# Mutating a nanobody against a clostridial DUF2190 family protein

The surface covered by this nanobody was a patch of short strands and adjoining loops on a DUF2190 family protein from Clostridia, possibly one domain of a longer chain. A methionine, a tryptophan and several small residues made up much of the patch, with polar and charged groups around them. All structures and effects described here were predicted, and none came from a binding measurement.

Target sequence: MKAEFRQKGEMLNYINPTDDFAEAGTLVIFGDICGITATDIAPGQLGTIATTGVWQMPKDTAEITGGAKVYYDEANDVVNTTESDIFVGIAIEDADATASTVAVRLNG

Starting nanobody: QVQLVETGGGLVQPGGSLRLSCTASGFTSSYLFMTWYRQAPGKQRELVAVIDLELDIPNYTDSVRGRFTISRDNTKNMVYLQMNSLKPEDTAVYYCNVYGNSSWGQGTQVTVSS

This is the structural model for those sequences.
Amino acid sequence: MKAEFRQKGEMLNYINPTDDFAEAGTLVIFGDICGITATDIAPGQLGTIATTGVWQMPKDTAEITGGAKVYYDEANDVVNTTESDIFVGIAIEDADATASTVAVRLNG
Amino acid sequence: QVQLVETGGGLVQPGGSLRLSCTASGFTSSYLFMTWYRQAPGKQRELVAVIDLELDIPNYTDSVRGRFTISRDNTKNMVYLQMNSLKPEDTAVYYCNVYGNSSWGQGTQVTVSS
Repeated sequence: MKAEFRQKGEMLNYINPTDDFAEAGTLVIFGDICGITATDIAPGQLGTIATTGVWQMPKDTAEITGGAKVYYDEANDVVNTTESDIFVGIAIEDADATASTVAVRLNG
Repeated sequence: QVQLVETGGGLVQPGGSLRLSCTASGFTSSYLFMTWYRQAPGKQRELVAVIDLELDIPNYTDSVRGRFTISRDNTKNMVYLQMNSLKPEDTAVYYCNVYGNSSWGQGTQVTVSS
């Protein structure tokens, strides 16, 4: 199988499939990976998502050790280390119980 | 408050080229992404191109990929859109914006007509 280069892929086209407006900076699901919206994206409209980078994300009170996998907890709208269907990325540093956010490298 | 100024539009024949400029000011030093949109009469404003200002990495809609190039000036928070191989379908008012901002400039008119 041969493949041709198309684009670098750190940013991808994304159509907002939900009925909700997505402000720039929103975590969204793109198949088996996550994205952060680089633009505001109205329902059904085309926008751009970032698929890389380190993002400060809300967390619960559980401690997170740097290097840990983090997952999206849909019910509480935070990331934590409890495995779910929505892998978000890798924590790049420790975040203790008092921290309200954790730095996550998106998609590992 | 962000102020956005788009320039460089004009009338051009099919197959021609134009270079648009976007200046953003009045915002903090972190723009992160700068974006070009366009709006044809009676249509919704649509995405054209985005540039990641940290990594200097672009993204494009499929209808313009290979014809348009987004780039930036390191020193002035200026972003350009080089538009080559222009088609009548590219006729629109072109707007730029920055990450997290919901206000718009006046835009710049691009008209592709023989």

Numbering runs sequentially along each chain, without an antibody scheme. In the starting model, the binder's Phe33, Val50, Asp52 and Asn59 gathered around target Met11. Binder Leu32 and Phe33 lay against target Trp55, while Tyr99 in CDR3 covered target Ala24, Gly25 and Ala38. The framework contributed too, including a salt bridge from Asp62 to target Arg6.

Every mutation was made in the binder, and each mutant was compared with the template, meaning the best design up to that point.

## p.Ile57Ser

The p.Ile57Ser mutant scored above the starting design and became the template. In CDR2, Ile57 had packed against target Glu10, offering only hydrocarbon to an acidic residue. Serine formed a hydrogen bond with that glutamate, and binder Leu55 took up packing against it. A small hydroxyl group was probably the better match for this polar spot.

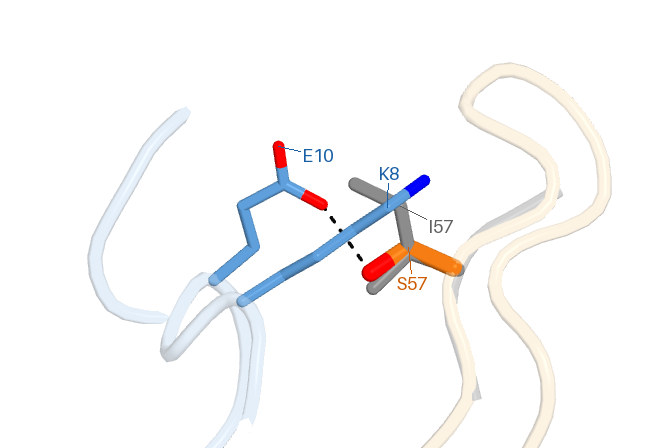
The p.Ile57Ser site beside target Lys8 and Glu10, with the old side chain gray, the new one orange and target residues blue. The close-ups each come from a single predicted structure, whose polar contacts are dashed; the description keeps to bonds found in a majority of the models.

## p.Phe33Leu + p.Asp52Leu

With p.Phe33Leu + p.Asp52Leu, the design scored far below the template, and no reliable complex was predicted. Phe33 in CDR1 had spanned target Met11, Ala38 and Trp55, while Asp52 in CDR2 had rested on Met11. Leucine may have covered that surface less well than a flat ring, but the two mutations could not be judged separately.

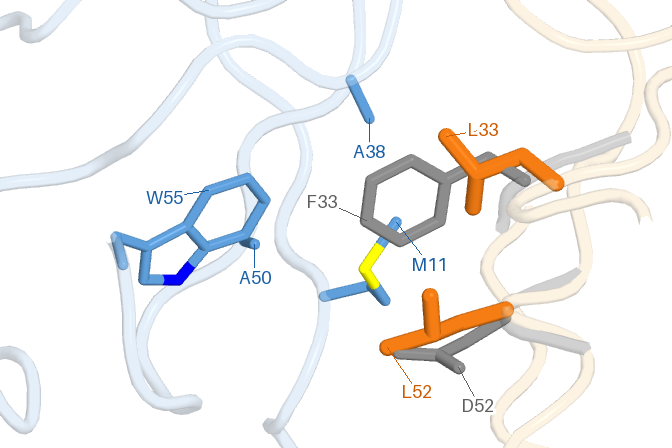
The p.Phe33Leu + p.Asp52Leu sites with target Met11, Ala38, Ala50 and Trp55.

## p.Phe33Val + p.Pro58Ala

The p.Phe33Val + p.Pro58Ala mutant scored far below the template and had no dependable placement on the target. Valine was presumably too short to bridge target Met11 and Trp55 as the ring had. Pro58 had only grazed Met11, but proline restrains the backbone, so replacing it could also have loosened CDR2.

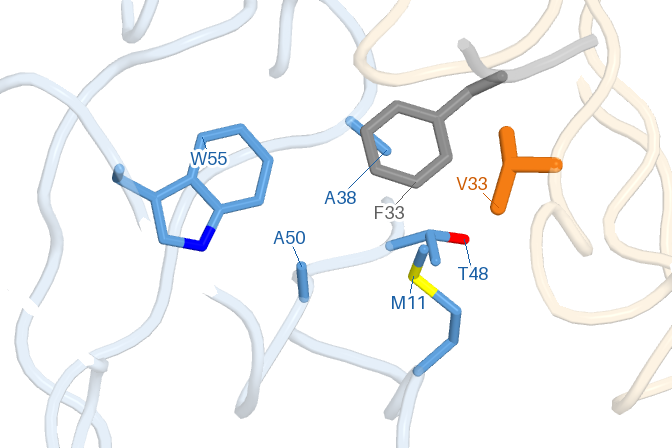
The p.Phe33Val site with target Met11, Ala38, Thr48, Ala50 and Trp55.

## p.Val50His + p.Leu55Asn

Combining p.Val50His + p.Leu55Asn gave a design that scored far below the template, with its binding mode unresolved. In CDR2, Val50 had sat against target Met11 and Thr48, and Leu55 against Glu10. Histidine may have crowded the first site, or asparagine may have lost useful nonpolar contact at the second.

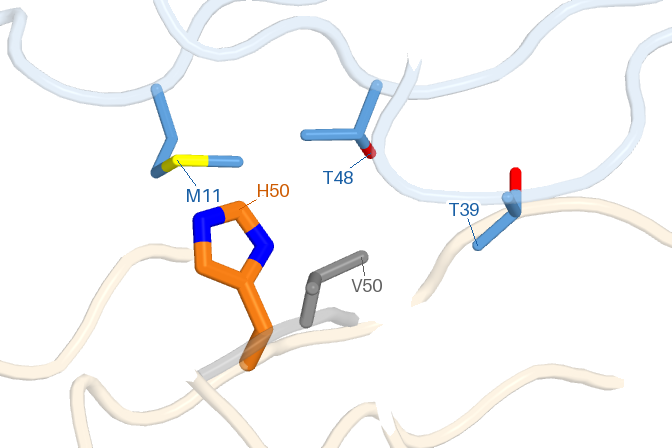
The p.Val50His site with target Met11, Thr39 and Thr48.

## p.Val50Thr

The p.Val50Thr mutant scored above the template and replaced it. Threonine has nearly the shape of valine, and it kept the packing on target Met11 and Thr48 while adding a hydrogen bond to Thr48. Binder Asn59 gave up its own bond to that residue, and framework Leu47 gained contact with target Leu46. The benefit plausibly came from placing a hydroxyl beside a polar partner without adding bulk.

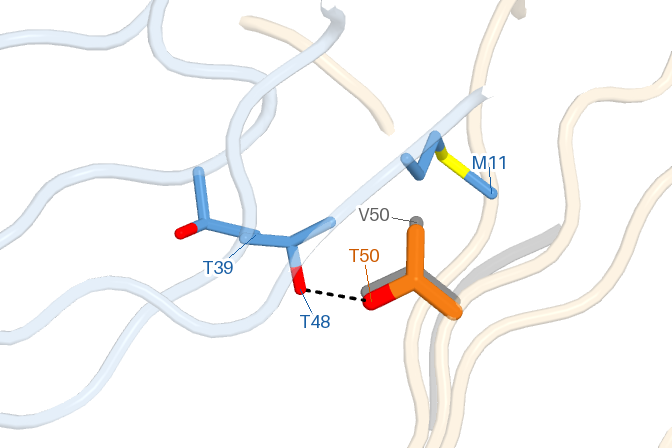
The p.Val50Thr site with target Met11, Thr39 and Thr48.

## p.Asp52Asn

Conservative as it looked, p.Asp52Asn scored far below the template, now carrying Ser57 and Thr50, and yielded no trustworthy complex. The aspartate had packed on target Met11 without a salt bridge to the target. An amide of similar size might have done the same, so the contacts left this result unexplained.

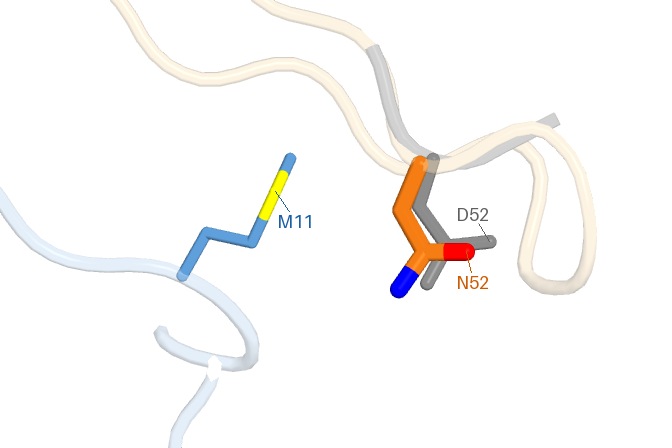
The p.Asp52Asn mutant laid onto the earlier design's pose, beside target Met11.

## p.Ser57Gly

The p.Ser57Gly mutant scored far below the template and could not be positioned with confidence. Glycine removed the hydroxyl that had bonded to target Glu10 and allowed the backbone more freedom. Either change could have unsettled CDR2.

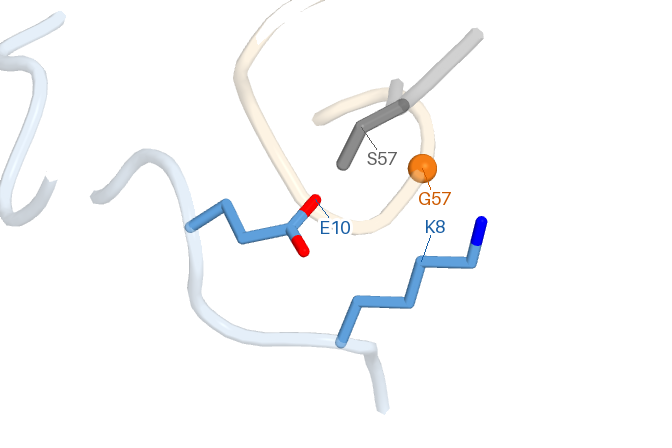
The p.Ser57Gly mutant laid onto the earlier design's pose, near target Lys8 and Glu10.

## p.Tyr31Asp

With p.Tyr31Asp, the design scored far below the template, and its placement became uncertain. Tyr31 in CDR1 had made no consistent contact with the target, so no lost interaction accounted for this. The ring may have supported the loop bearing Leu32 and Phe33, or the added charge may have been unwelcome near an acidic target.

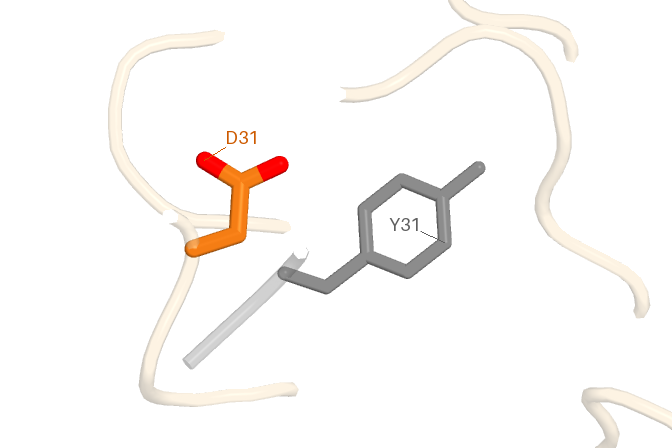
The p.Tyr31Asp mutant laid onto the earlier design's pose, with no target residue close enough to draw.

## p.Phe33Tyr + p.Ile51Tyr

The p.Phe33Tyr + p.Ile51Tyr pair scored far below the template and produced no convincing complex. The first mutation added a hydroxyl to the ring lying among target Met11, Ala38 and Trp55, where it may have lacked a partner. The second enlarged a CDR2 residue that had scarcely reached Met11, possibly disturbing the nanobody's own packing. Since Phe33 had only been changed alongside other residues, its importance remained an inference.

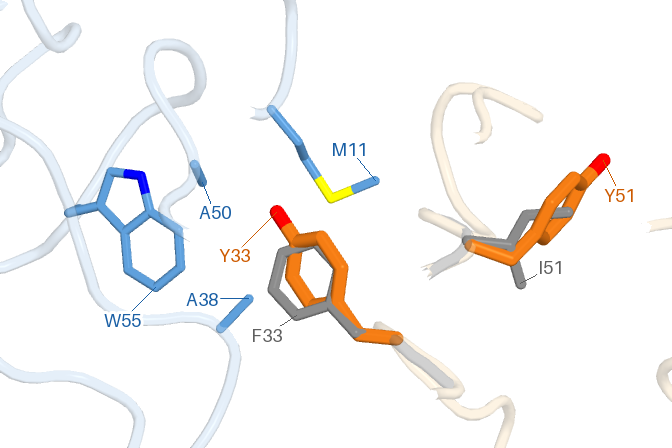
The p.Phe33Tyr + p.Ile51Tyr mutant laid onto the earlier design's pose, with target Met11, Ala38, Ala50 and Trp55.

## p.Ser57Ile

The reversion p.Ser57Ile scored far below the template, with no secure binding mode. It took away the hydrogen bond to target Glu10, consistent with a preference for a hydroxyl here. Yet isoleucine had been accommodated in the starting design, alongside Val50, so its cost seemed to depend on the rest of CDR2.

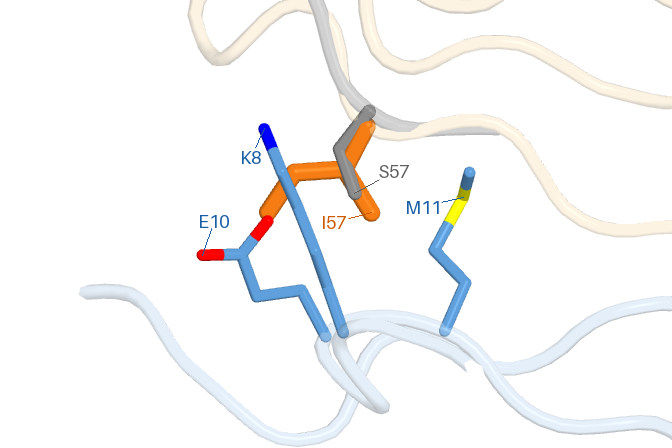
The p.Ser57Ile mutant laid onto the earlier design's pose, near target Lys8, Glu10 and Met11.

## p.Tyr99Trp

The p.Tyr99Trp mutant scored far below the template. Tyr99 had packed on target Ala24, Gly25 and Ala38 and hydrogen-bonded to the Gly25 backbone. Tryptophan kept Ala38, reached target Trp55 and bonded to the backbone of Thr37, but left Ala24 and Gly25 behind. The new contacts apparently could not replace the fit of tyrosine against those small residues.

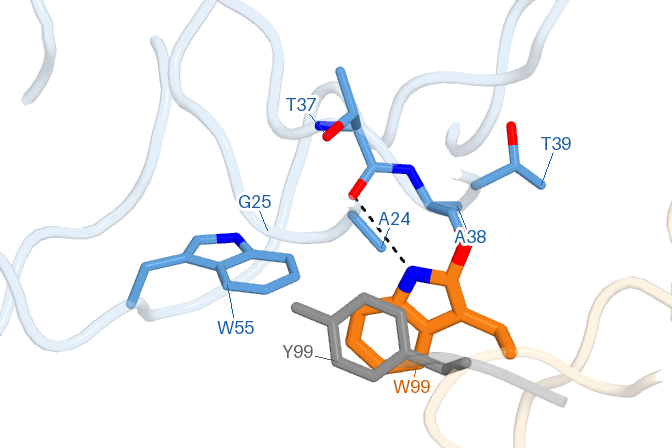
The p.Tyr99Trp site with target Ala24, Gly25, Thr37, Ala38, Thr39 and Trp55.

## p.Asp52Tyr + p.Leu55Tyr

The p.Asp52Tyr + p.Leu55Tyr mutant scored above the template and was carried forward. Where Asp52 had packed only on target Met11, Tyr52 also covered Glu10, Ala50 and Thr52, and hydrogen-bonded to the Thr52 backbone. Tyr55 kept the leucine's contact with target Glu10, extended to Thr52 and Gly53, and bonded to the Gly53 backbone.

Nearby, binder Phe33 gained packing on target Ala50, Ser57 on Glu10 and Asn59 on Thr48, although Asn59 lost a hydrogen bond to Gln7. Tyrosine likely suited this region because it could lie over small residues while reaching exposed backbone groups. The gain belonged to the pair.

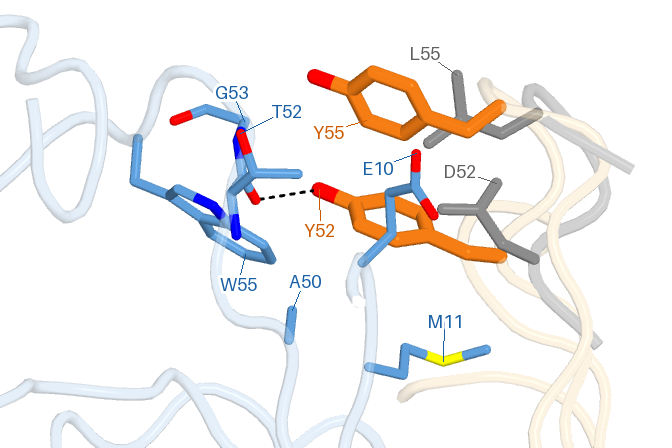
The p.Asp52Tyr + p.Leu55Tyr sites with target Glu10, Met11, Ala50, Thr52, Gly53 and Trp55.

## p.Asn59Phe

With p.Asn59Phe, the design scored far below the new template. Phenylalanine preserved this CDR2 position's packing on target Met11, Leu12 and Thr48 and also touched Asn13. However, it could not reproduce the asparagine's hydrogen bond to Asn13, and the bond from the backbone of binder Tyr60 to the same residue disappeared too. Extra nonpolar surface seemed a poor exchange for that polar pairing.

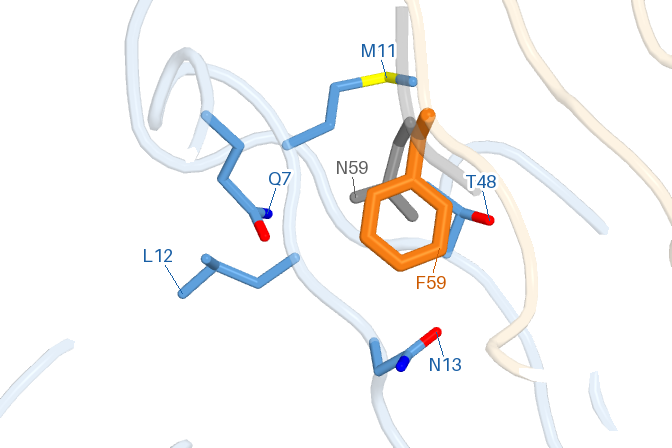
The p.Asn59Phe site with target Gln7, Met11, Leu12, Asn13 and Thr48.

## p.Tyr52Trp

The p.Tyr52Trp mutant scored about level with the template, which was retained. Tryptophan covered target Glu10, Met11, Ala50 and Thr52 as tyrosine had, and also reached Trp55. It lacked the bond to the Thr52 backbone, though, and binder Tyr55 lost its packing on Glu10, Thr52 and Gly53. Gains and losses appeared to cancel.

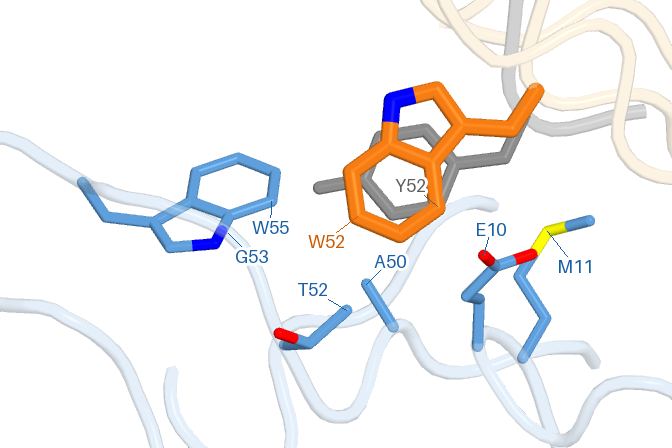
The p.Tyr52Trp site with target Glu10, Met11, Ala50, Thr52, Gly53 and Trp55.

## p.Tyr52Asp

The reversion p.Tyr52Asp scored far below the template and left the complex poorly defined. It removed the ring spanning target Glu10, Met11, Ala50 and Thr52, and returned a negative charge to the vicinity of Glu10. Aspartate had been tolerated beside binder Leu55, so Tyr55 seemed to need an aromatic neighbour and did not deliver the earlier gain alone.

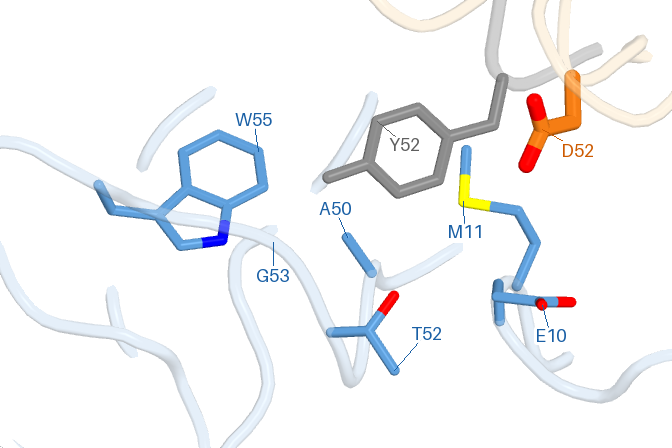
The p.Tyr52Asp site with target Glu10, Met11, Ala50, Thr52, Gly53 and Trp55.

## p.Thr50Tyr

The p.Thr50Tyr mutant scored far below the template, without a credible placement. Threonine had fitted against target Met11 and Thr48 while bonding to the latter. Tyrosine carries its hydroxyl much farther out, on a ring that probably had no room here. That reading agreed with the histidine-containing mutant and with the tolerance of valine.

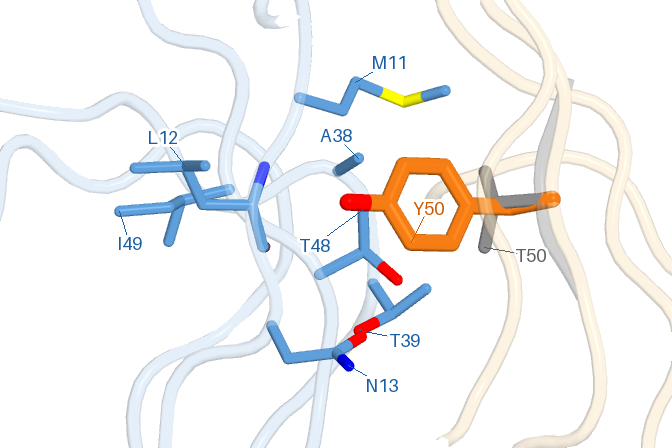
The p.Thr50Tyr mutant laid onto the earlier design's pose, with target Met11, Leu12, Asn13, Ala38, Thr39, Thr48 and Ile49.

## The resulting design

The best design carried p.Val50Thr + p.Asp52Tyr + p.Leu55Tyr + p.Ser57 in place of the original isoleucine, with every change in CDR2. It scored far above the starting nanobody, and its interface was predicted with confidence.

Final sequence: QVQLVETGGGLVQPGGSLRLSCTASGFTSSYLFMTWYRQAPGKQRELVATIYLEYDSPNYTDSVRGRFTISRDNTKNMVYLQMNSLKPEDTAVYYCNVYGNSSWGQGTQVTVSS

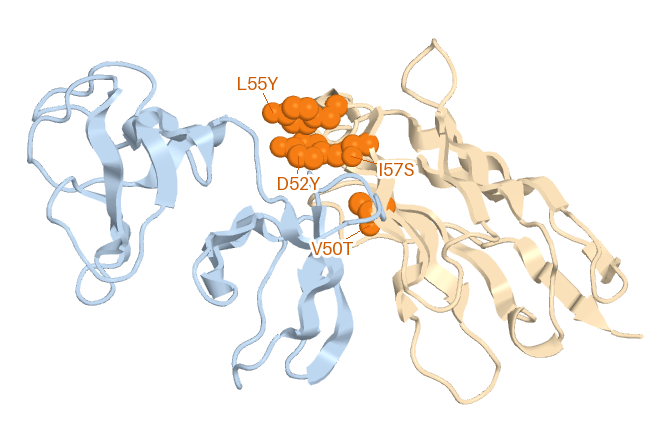
The whole final complex, with the target pale blue, the binder pale orange and side chains that differ from the start as orange spheres.

## What this target wanted from a binder

The predictions favored surrounding target Met11 with side chains matched to the available space. Binder position 50 suited a compact residue, preferably threonine bonding to target Thr48. Position 52 suited tyrosine or tryptophan, alongside Tyr55, covering the surface from target Glu10 to Thr52 and Gly53. Phe33 bridged target Met11 and Trp55 and appeared worth keeping, though it was never tested alone.

Around that centre, the models favored specific hydrogen bonds: binder Ser57 to target Glu10, Asn59 and the Tyr60 backbone to Asn13, and Tyr99 to the Gly25 backbone. The untested framework contacts, including Asp62 with target Arg6, were still present at the end.

The predictions argued against rings at binder positions 50 and 59, tryptophan at 99, glycine or isoleucine at 57, and aspartate at 31. Asparagine at 52 also fared badly, as did aspartate there once Tyr55 was present. Larger side chains helped where they appeared to reach uncovered surface while leaving the main polar anchors intact.